Designing a minibinder against a Flavobacterium thiol-disulfide isomerase

Target sequence: MKSTIVIALLLFSNAGYTQEWYTNLDTAKARAISENKNILLVFSGSDWNPSSIALEKEVWQSEEFKADVLTHWVLLSADFPQKNPGSKPVNVQNDNMVLAEKYNRDGFFPWIVVLDKYGKVLGKTGYDTEMSVREYINHIKSFLR

Starting binder sequence: QREALDFRLLYEFYLYFVRLEEEIERRAQEGGGDEAFKKFAEEFLEKFKRQKKKFEKGQINLKELAEFLLEFFEER

The two are predicted to dock like this:
């Protein structure tokens, strides 16, 4: 009845609000086209690269960034662990290699690539720990012009 | 067209040398090997660890690390 429907709608709406990281380029593009957003592609070394760890902790988990995702970004991740390279599913490992060959051939870590919804490169950058969170977010957004 | 192996080769090359570093350290701790091995081990471990720290800080990329390794072994 009415209360059950309202609860289900609220839970469904909250699930749609959850920050989601894609690993497949075509899936990220489809979502970006559907939502008329750009793609933020992040190459990381989650278990060995100090700057990748700092980016996750300081920027990606910040409330400032989470707010920008709602309006600007479909998030796309390519993570390359050193200690357990086989810990990711094989399809994710293959997708990571496709992304790296296309957008990070020389192997920078971390590496941030801003794409339009069709996968065209709008800008690329590393992480500058000297920038504030807001300054770094604005740096990434500056590629959208 | 685009060579799908370039990044994969660089990444697998890096992982190979990380494992090689571990093996050289292990053999050096066992006290086996002659003076030529000990001299090689000391030089390799010092230089590779320095380059690996730069890579992990983002000061060099996988391509630059691979170039260092190739140059290191060409000199020997």
């Amino acid at each position: 009845m009415k209360s059950t429907i309202v609860i289900a709608l609220l839970l469904f709406s909250n699930a749609g609000y959850t920050q989601e990281w894609y690993t497949n380029l075509d899936t990220a593009k489809a979502r970006a086209i559907s939502e008329n957003k750009n793609i933020l592609l992040v190459f990381s070394g989650s278990d060995w690269n100090p700057s990748s760890i700092a980016l996750e902790k300081e920027v990606w988990q910040s409330e400032e960034f989470k707010a920008d995702v709602l309006t600007h970004w479909v998030l796309l991740s390519a993570d390359f662990p050193q200690k357990n390279p086989g810990s990711k599913p094989v399809n994710v490992q293959n997708d990571n290699m496709v992304l790296a060959e296309k957008y990070n051939r020389d192997g920078f870590f971390p590496w941030i690539v801003v794409l339009d919804k069709y996968g065209k490169v709008l800008g690329k950058t590393g992480y500058d720990t000297e920038m504030s969170v807001r300054e770094y977010i604005n740096h990434i957004k500056s590629f959208l012009r | 067209q685009r060579e799908a192996l370039d990044f994969r080769l660089l990444y697998e090359f890096y992982l190979y040398f990380v494992r090689l570093e571990e093996e050289i350290e292990r053999r050096a701790q066992e006290g086996g090997g002659d003076e030529a091995f000990k001299k090689f081990a000391e030089e390799f471990l010092e230089k590779f660890k320095r380059q690996k720290k730069k890579f992990e800080k983002g000061q060099i990329n996988l391509k630059e690390l691979a170039e260092f390794l190739l140059e290191f072994f060409e000199e020997r």

Every structure and binding outcome here comes from prediction, not from measurement.

Relative to the starting binder, our first working design, the variant with Y11F and L62E is predicted to bind far worse and is set aside. No reliable complex emerges. In the starting design, Y11 in helix 1 rests against the target's F80 and M97 and hydrogen bonds to its P81 backbone. L62 in helix 3 lies against the target's G107 and F109 and forms backbone hydrogen bonds with D106 and G107. Losing the tyrosine hydroxyl or placing a charge on that nonpolar surface could each be costly.

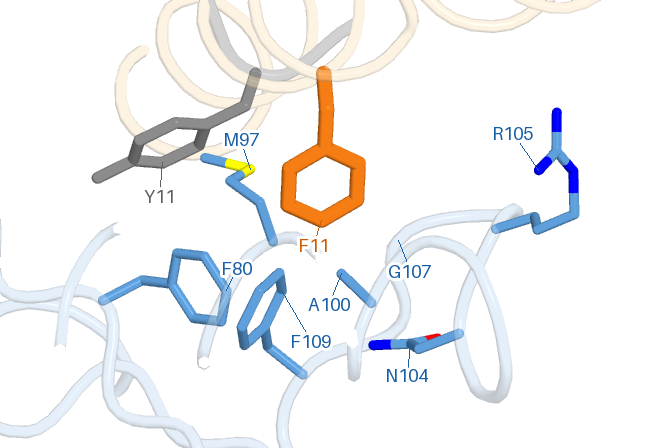
Y11F is shown near the target's F80, M97 and F109, with the old side chain gray, the new one orange and target residues blue. The close-ups each come from a single predicted structure, whose polar contacts are dashed; the text goes by what most predictions agree on, which may be fewer bonds.

With E3M and A4K in the binder's opening loop, predicted affinity holds steady, and neither is kept. The original residues only graze the target around E101, and their replacements make no lasting contact, so little seems to depend on them.

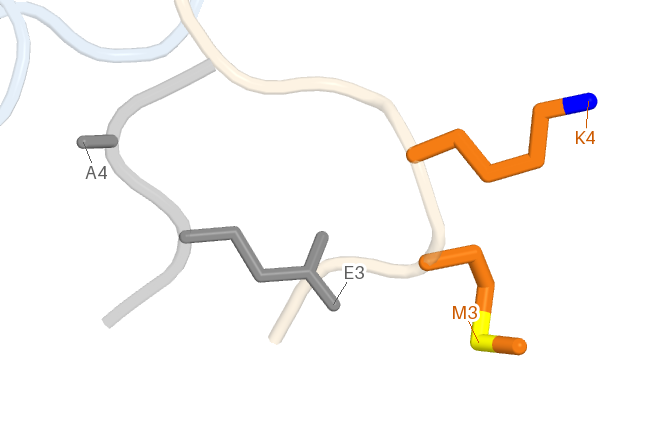
E3M and A4K are shown with the old binder overlaid on the new pose and no target residue in range.

The binder bearing Y11E and V18S in helix 1 is predicted to underperform the working design and is dropped. Glutamate still meets the target's F80 but loses the M97 contact and the P81 hydrogen bond, while serine gives up a faint touch on Q82. A short, charged side chain is plausibly a poor stand-in for a ring on this greasy patch.

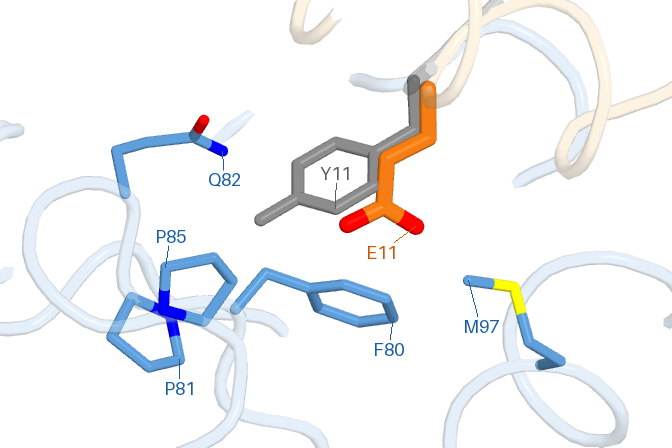
Y11E is shown with the target's F80, P81 and M97.

One would expect the variant with R2K and L15S to bind about as tightly as the working design, which stays. Position 2 holds no steady contact either way. In helix 1, S15 replaces a light touch on the target's Q82 and P85 with a hydrogen bond to Q82. The binder's Y14 loses its own bond to Q82, while Y11 leaves M97 and bonds to Q82 and the F80 backbone. These exchanges appear to cancel.

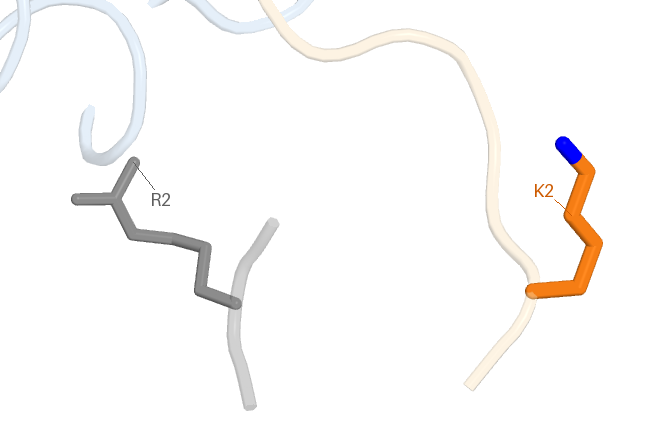
R2K is shown with the old binder overlaid on the new pose and no target residue nearby.

Modelling estimates that F55Y with E56R, in helix 2, greatly diminishes binding, so both are discarded. No dependable pose is found. F55 normally sits against the target's W48 and F109, while E56 leans on W48 and bonds through its backbone to N49. Either an added hydroxyl among these rings or the charge reversal beside them could be responsible.

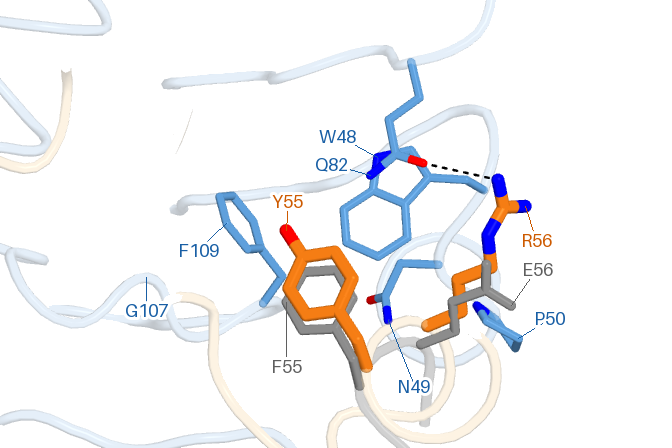
F55Y and E56R are shown with the target's W48, N49 and F109.

For R2Y with D6T, the prediction is tighter binding, and this variant becomes the working design. In the opening loop, Y2 now brushes the target's R105, while T6 trades aspartate's salt bridge to R105 for a glancing contact. These contacts do not explain the gain, but the salt bridge is evidently dispensable.

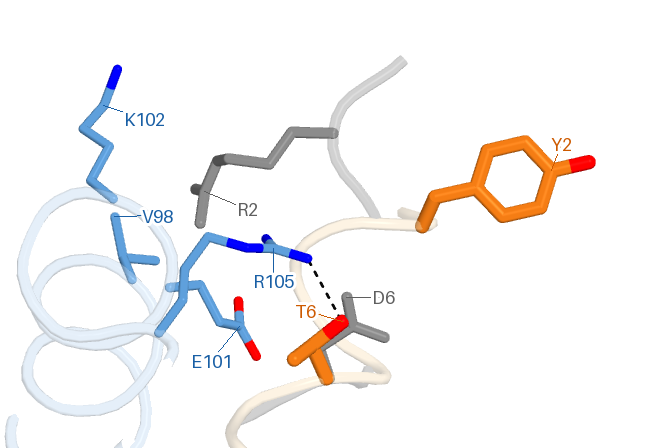
R2Y and D6T are shown with the target's E101 and R105.

Relative to this working design, L5I with K63E is predicted to bind worse and is left behind. Loop position 5 merely shifts a faint contact from the target's E101 to R105. In helix 3, K63 lies against the target's D106. Glutamate keeps the backbone hydrogen bond there but brings two negative charges together, the likelier cause of the loss.

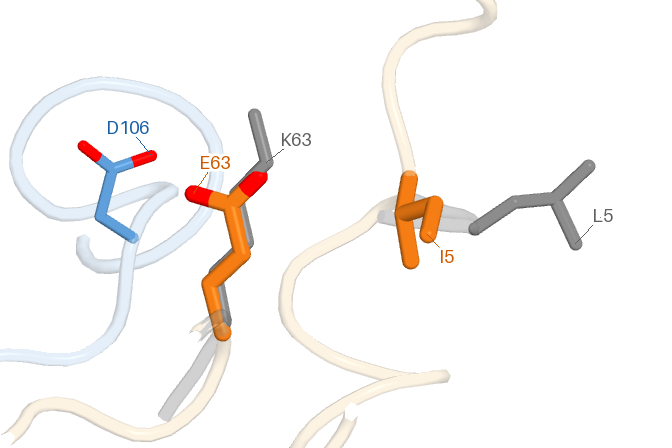
The variant with L5I and K63E is shown near the target's D106.

When L62V and K63D enter together, predicted affinity falls steeply, and neither stays. The complex cannot be placed with confidence. Valine may be too short to cover the target's G107 and F109 as leucine does, and aspartate would again set an acid beside D106. Both also favor helices less than the residues they replace.

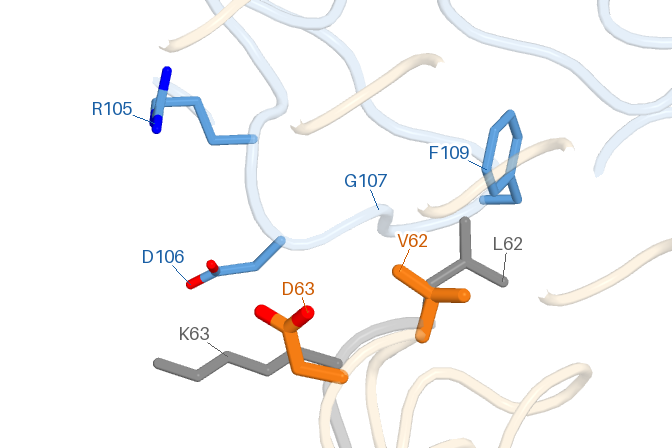
L62V and K63D are shown on the earlier design's pose, with the target's D106, G107 and F109.

The binder bearing Y14F alone is expected to perform like the working design and is not adopted. Without its hydroxyl, this helix 1 ring loses its hydrogen bond to the target's Q82 and scarcely reaches that residue, while the binder's V18 settles against it. The bond seems to add little overall.

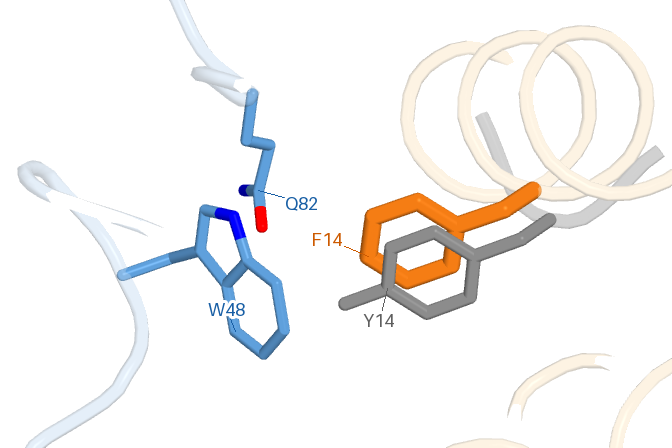
Y14F is shown with the target's W48 and Q82.

One would expect L10F with Y11E to bind far more weakly, and the pair is rejected. No credible pose results. L10 in helix 1 ordinarily touches the target's D106, where a rigid ring may fit poorly. Y11E again removes the ring from the target's F80 and M97, though its share of the loss cannot be separated out.

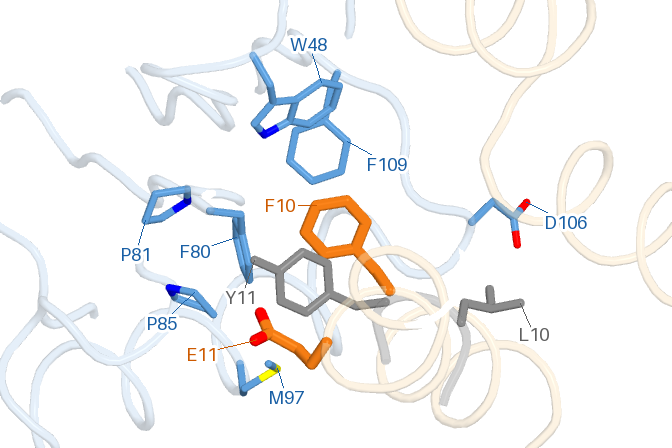
L10F and Y11E are shown on the earlier design's pose, with the target's F80, M97 and D106.

By the computed estimate, L15V with N61V diminishes binding, so the working design stands. V15 loses leucine's light contact with the target's Q82 and P85, while V61, in the loop before helix 3, still meets D106 and F108. The binder's R8 gains a hydrogen bond to the target's N94, but L62 slips off F109. Reduced nonpolar contact may explain the decline.

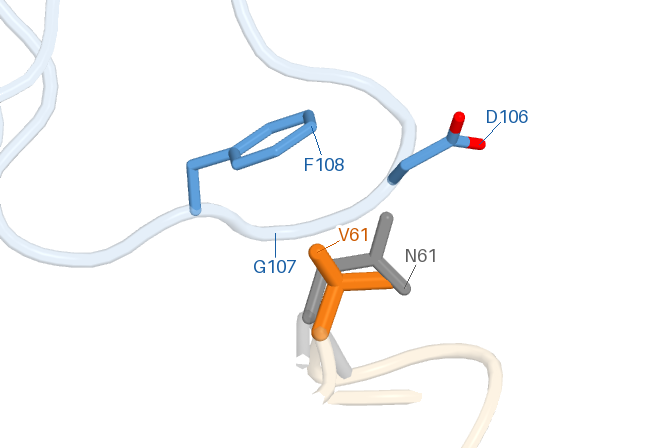
N61V is shown with the target's D106, G107 and F108.

For R8N with L62W, the forecast is much looser binding, and both are abandoned. N8 in helix 1 still touches the target's M97. W62 keeps the backbone bonds to D106 and G107 and the contacts with G107 and F109. The binder's E56 leaves the target's W48, but that hardly explains so large a drop.

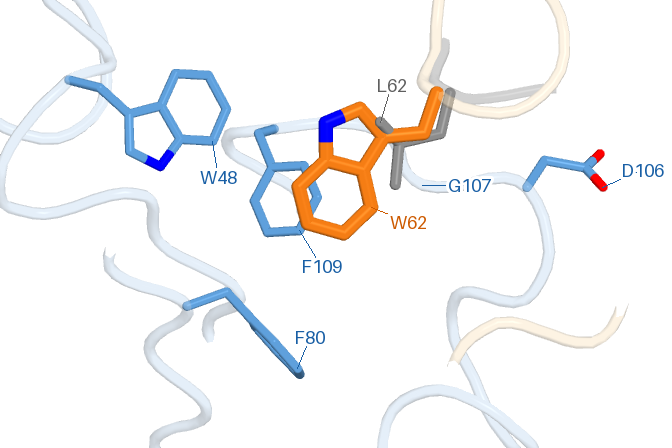
L62W is shown with the target's D106, G107 and F109.

Relative to the working design, Y14F with K63R is predicted to bind better, and both are carried forward. F14 again only skims the target's Q82, with V18 moving in, and L62 loses contact with F109. R63 retains lysine's contacts and adds a salt bridge to the target's D106 and a hydrogen bond to the R105 backbone, despite R105's nearby positive charge. Since Y14F alone was neutral, arginine probably supplies the gain, its broad charged tip engaging both acid and backbone.

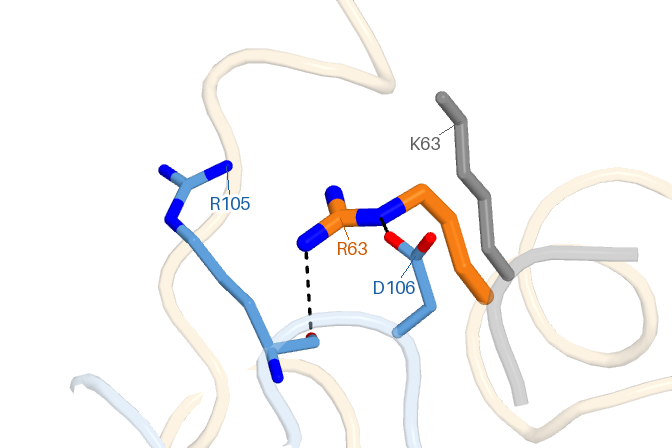
K63R is shown with the target's R105 and D106.

With L15R and F55N, predicted affinity falls, and neither is retained. R15 stays against the target's P85 and bonds to the Q82 backbone, but N55 loses phenylalanine's hold on W48 and F109. The binder shifts: F14 reaches W48 and Q82 and Q59 meets F108, while E56 leaves W48 and N49 and N61 leaves D106. A small polar residue at 55 plausibly anchors helix 2 poorly.

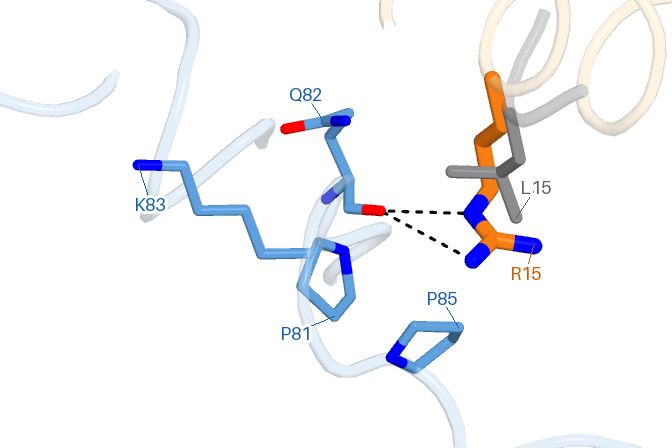
L15R is shown with the target's Q82 and P85.

The binder bearing F7M and L62R is predicted to fall far short of the working design and is discarded. It finds no trustworthy pose. F7 in helix 1 nestles among the target's F80, M97, A100, G107 and F109, a pocket that flexible methionine may fill less well. Arginine at 62 would put a charge where leucine covers G107.

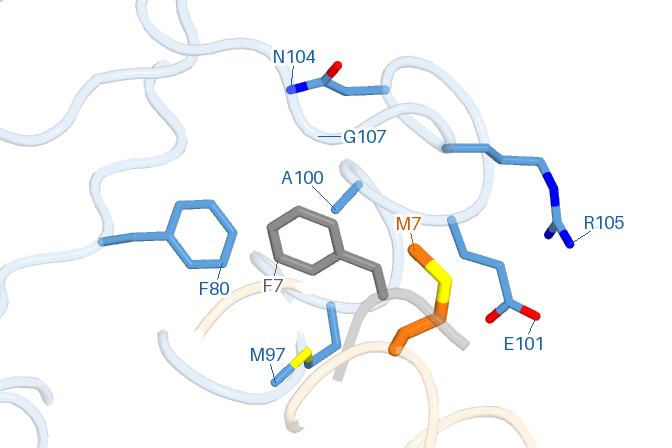
F7M is shown with the target's F80, M97, A100 and G107.

One would expect F55L to bind more tightly than the working design, and it is kept. Leucine stays against the target's W48 but gives up F109. The binder's F14 now reaches W48, E56 meets P50, and R8 forms a backbone hydrogen bond with E101, although V18 leaves Q82. A smaller, still nonpolar side chain may let the neighboring residues seat better.

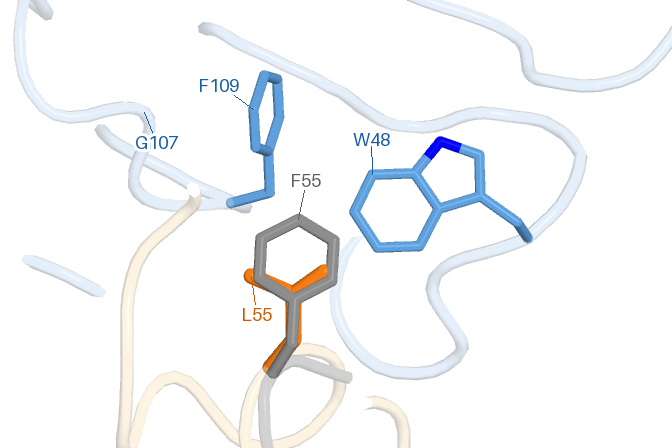
F55L is shown with the target's W48, G107 and F109.

This variant is the best overall. It carries R2Y, D6T, Y14F, F55L and K63R, has a confidently modelled interface, and is predicted to bind far better than the starting design.

Final binder sequence: QYEALTFRLLYEFFLYFVRLEEEIERRAQEGGGDEAFKKFAEEFLEKFKRQKKKLEKGQINLRELAEFLLEFFEER

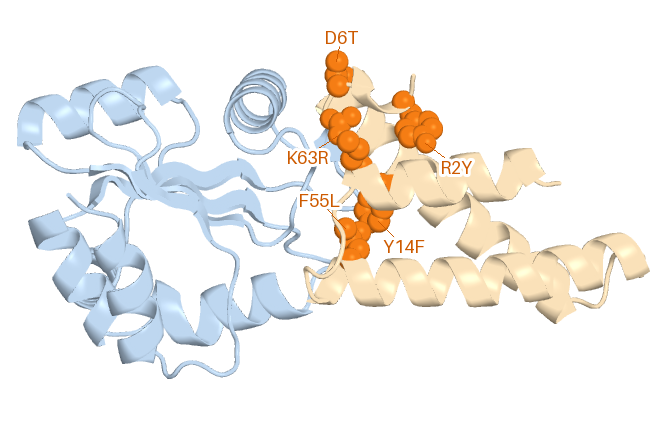
The final complex is shown with the target pale blue, the binder pale orange and the substituted side chains as orange spheres.

For this target, the predictions favor aromatic residues on helix 1: phenylalanine at 7 in the pocket around the target's F80, M97 and F109, and tyrosine at 11, whose hydroxyl can reach the P81 backbone. Against the target's W48, they prefer leucine to phenylalanine at binder position 55, supported by F14 and E56. At the target's D106 and G107, they favor backbone pairing through leucine at 62 and arginine at 63, whose charge complements D106. The binder's R8, L10, L15 and N61 complete the interface, while positions 2 to 4 appear tolerant.

The predictions discourage acids at 11 and 63, polar side chains at 55, and replacing L62, whether with a smaller, larger or charged residue. These warnings all come from paired substitutions, so they are less certain than the preference for leucine at 55, which is tested alone.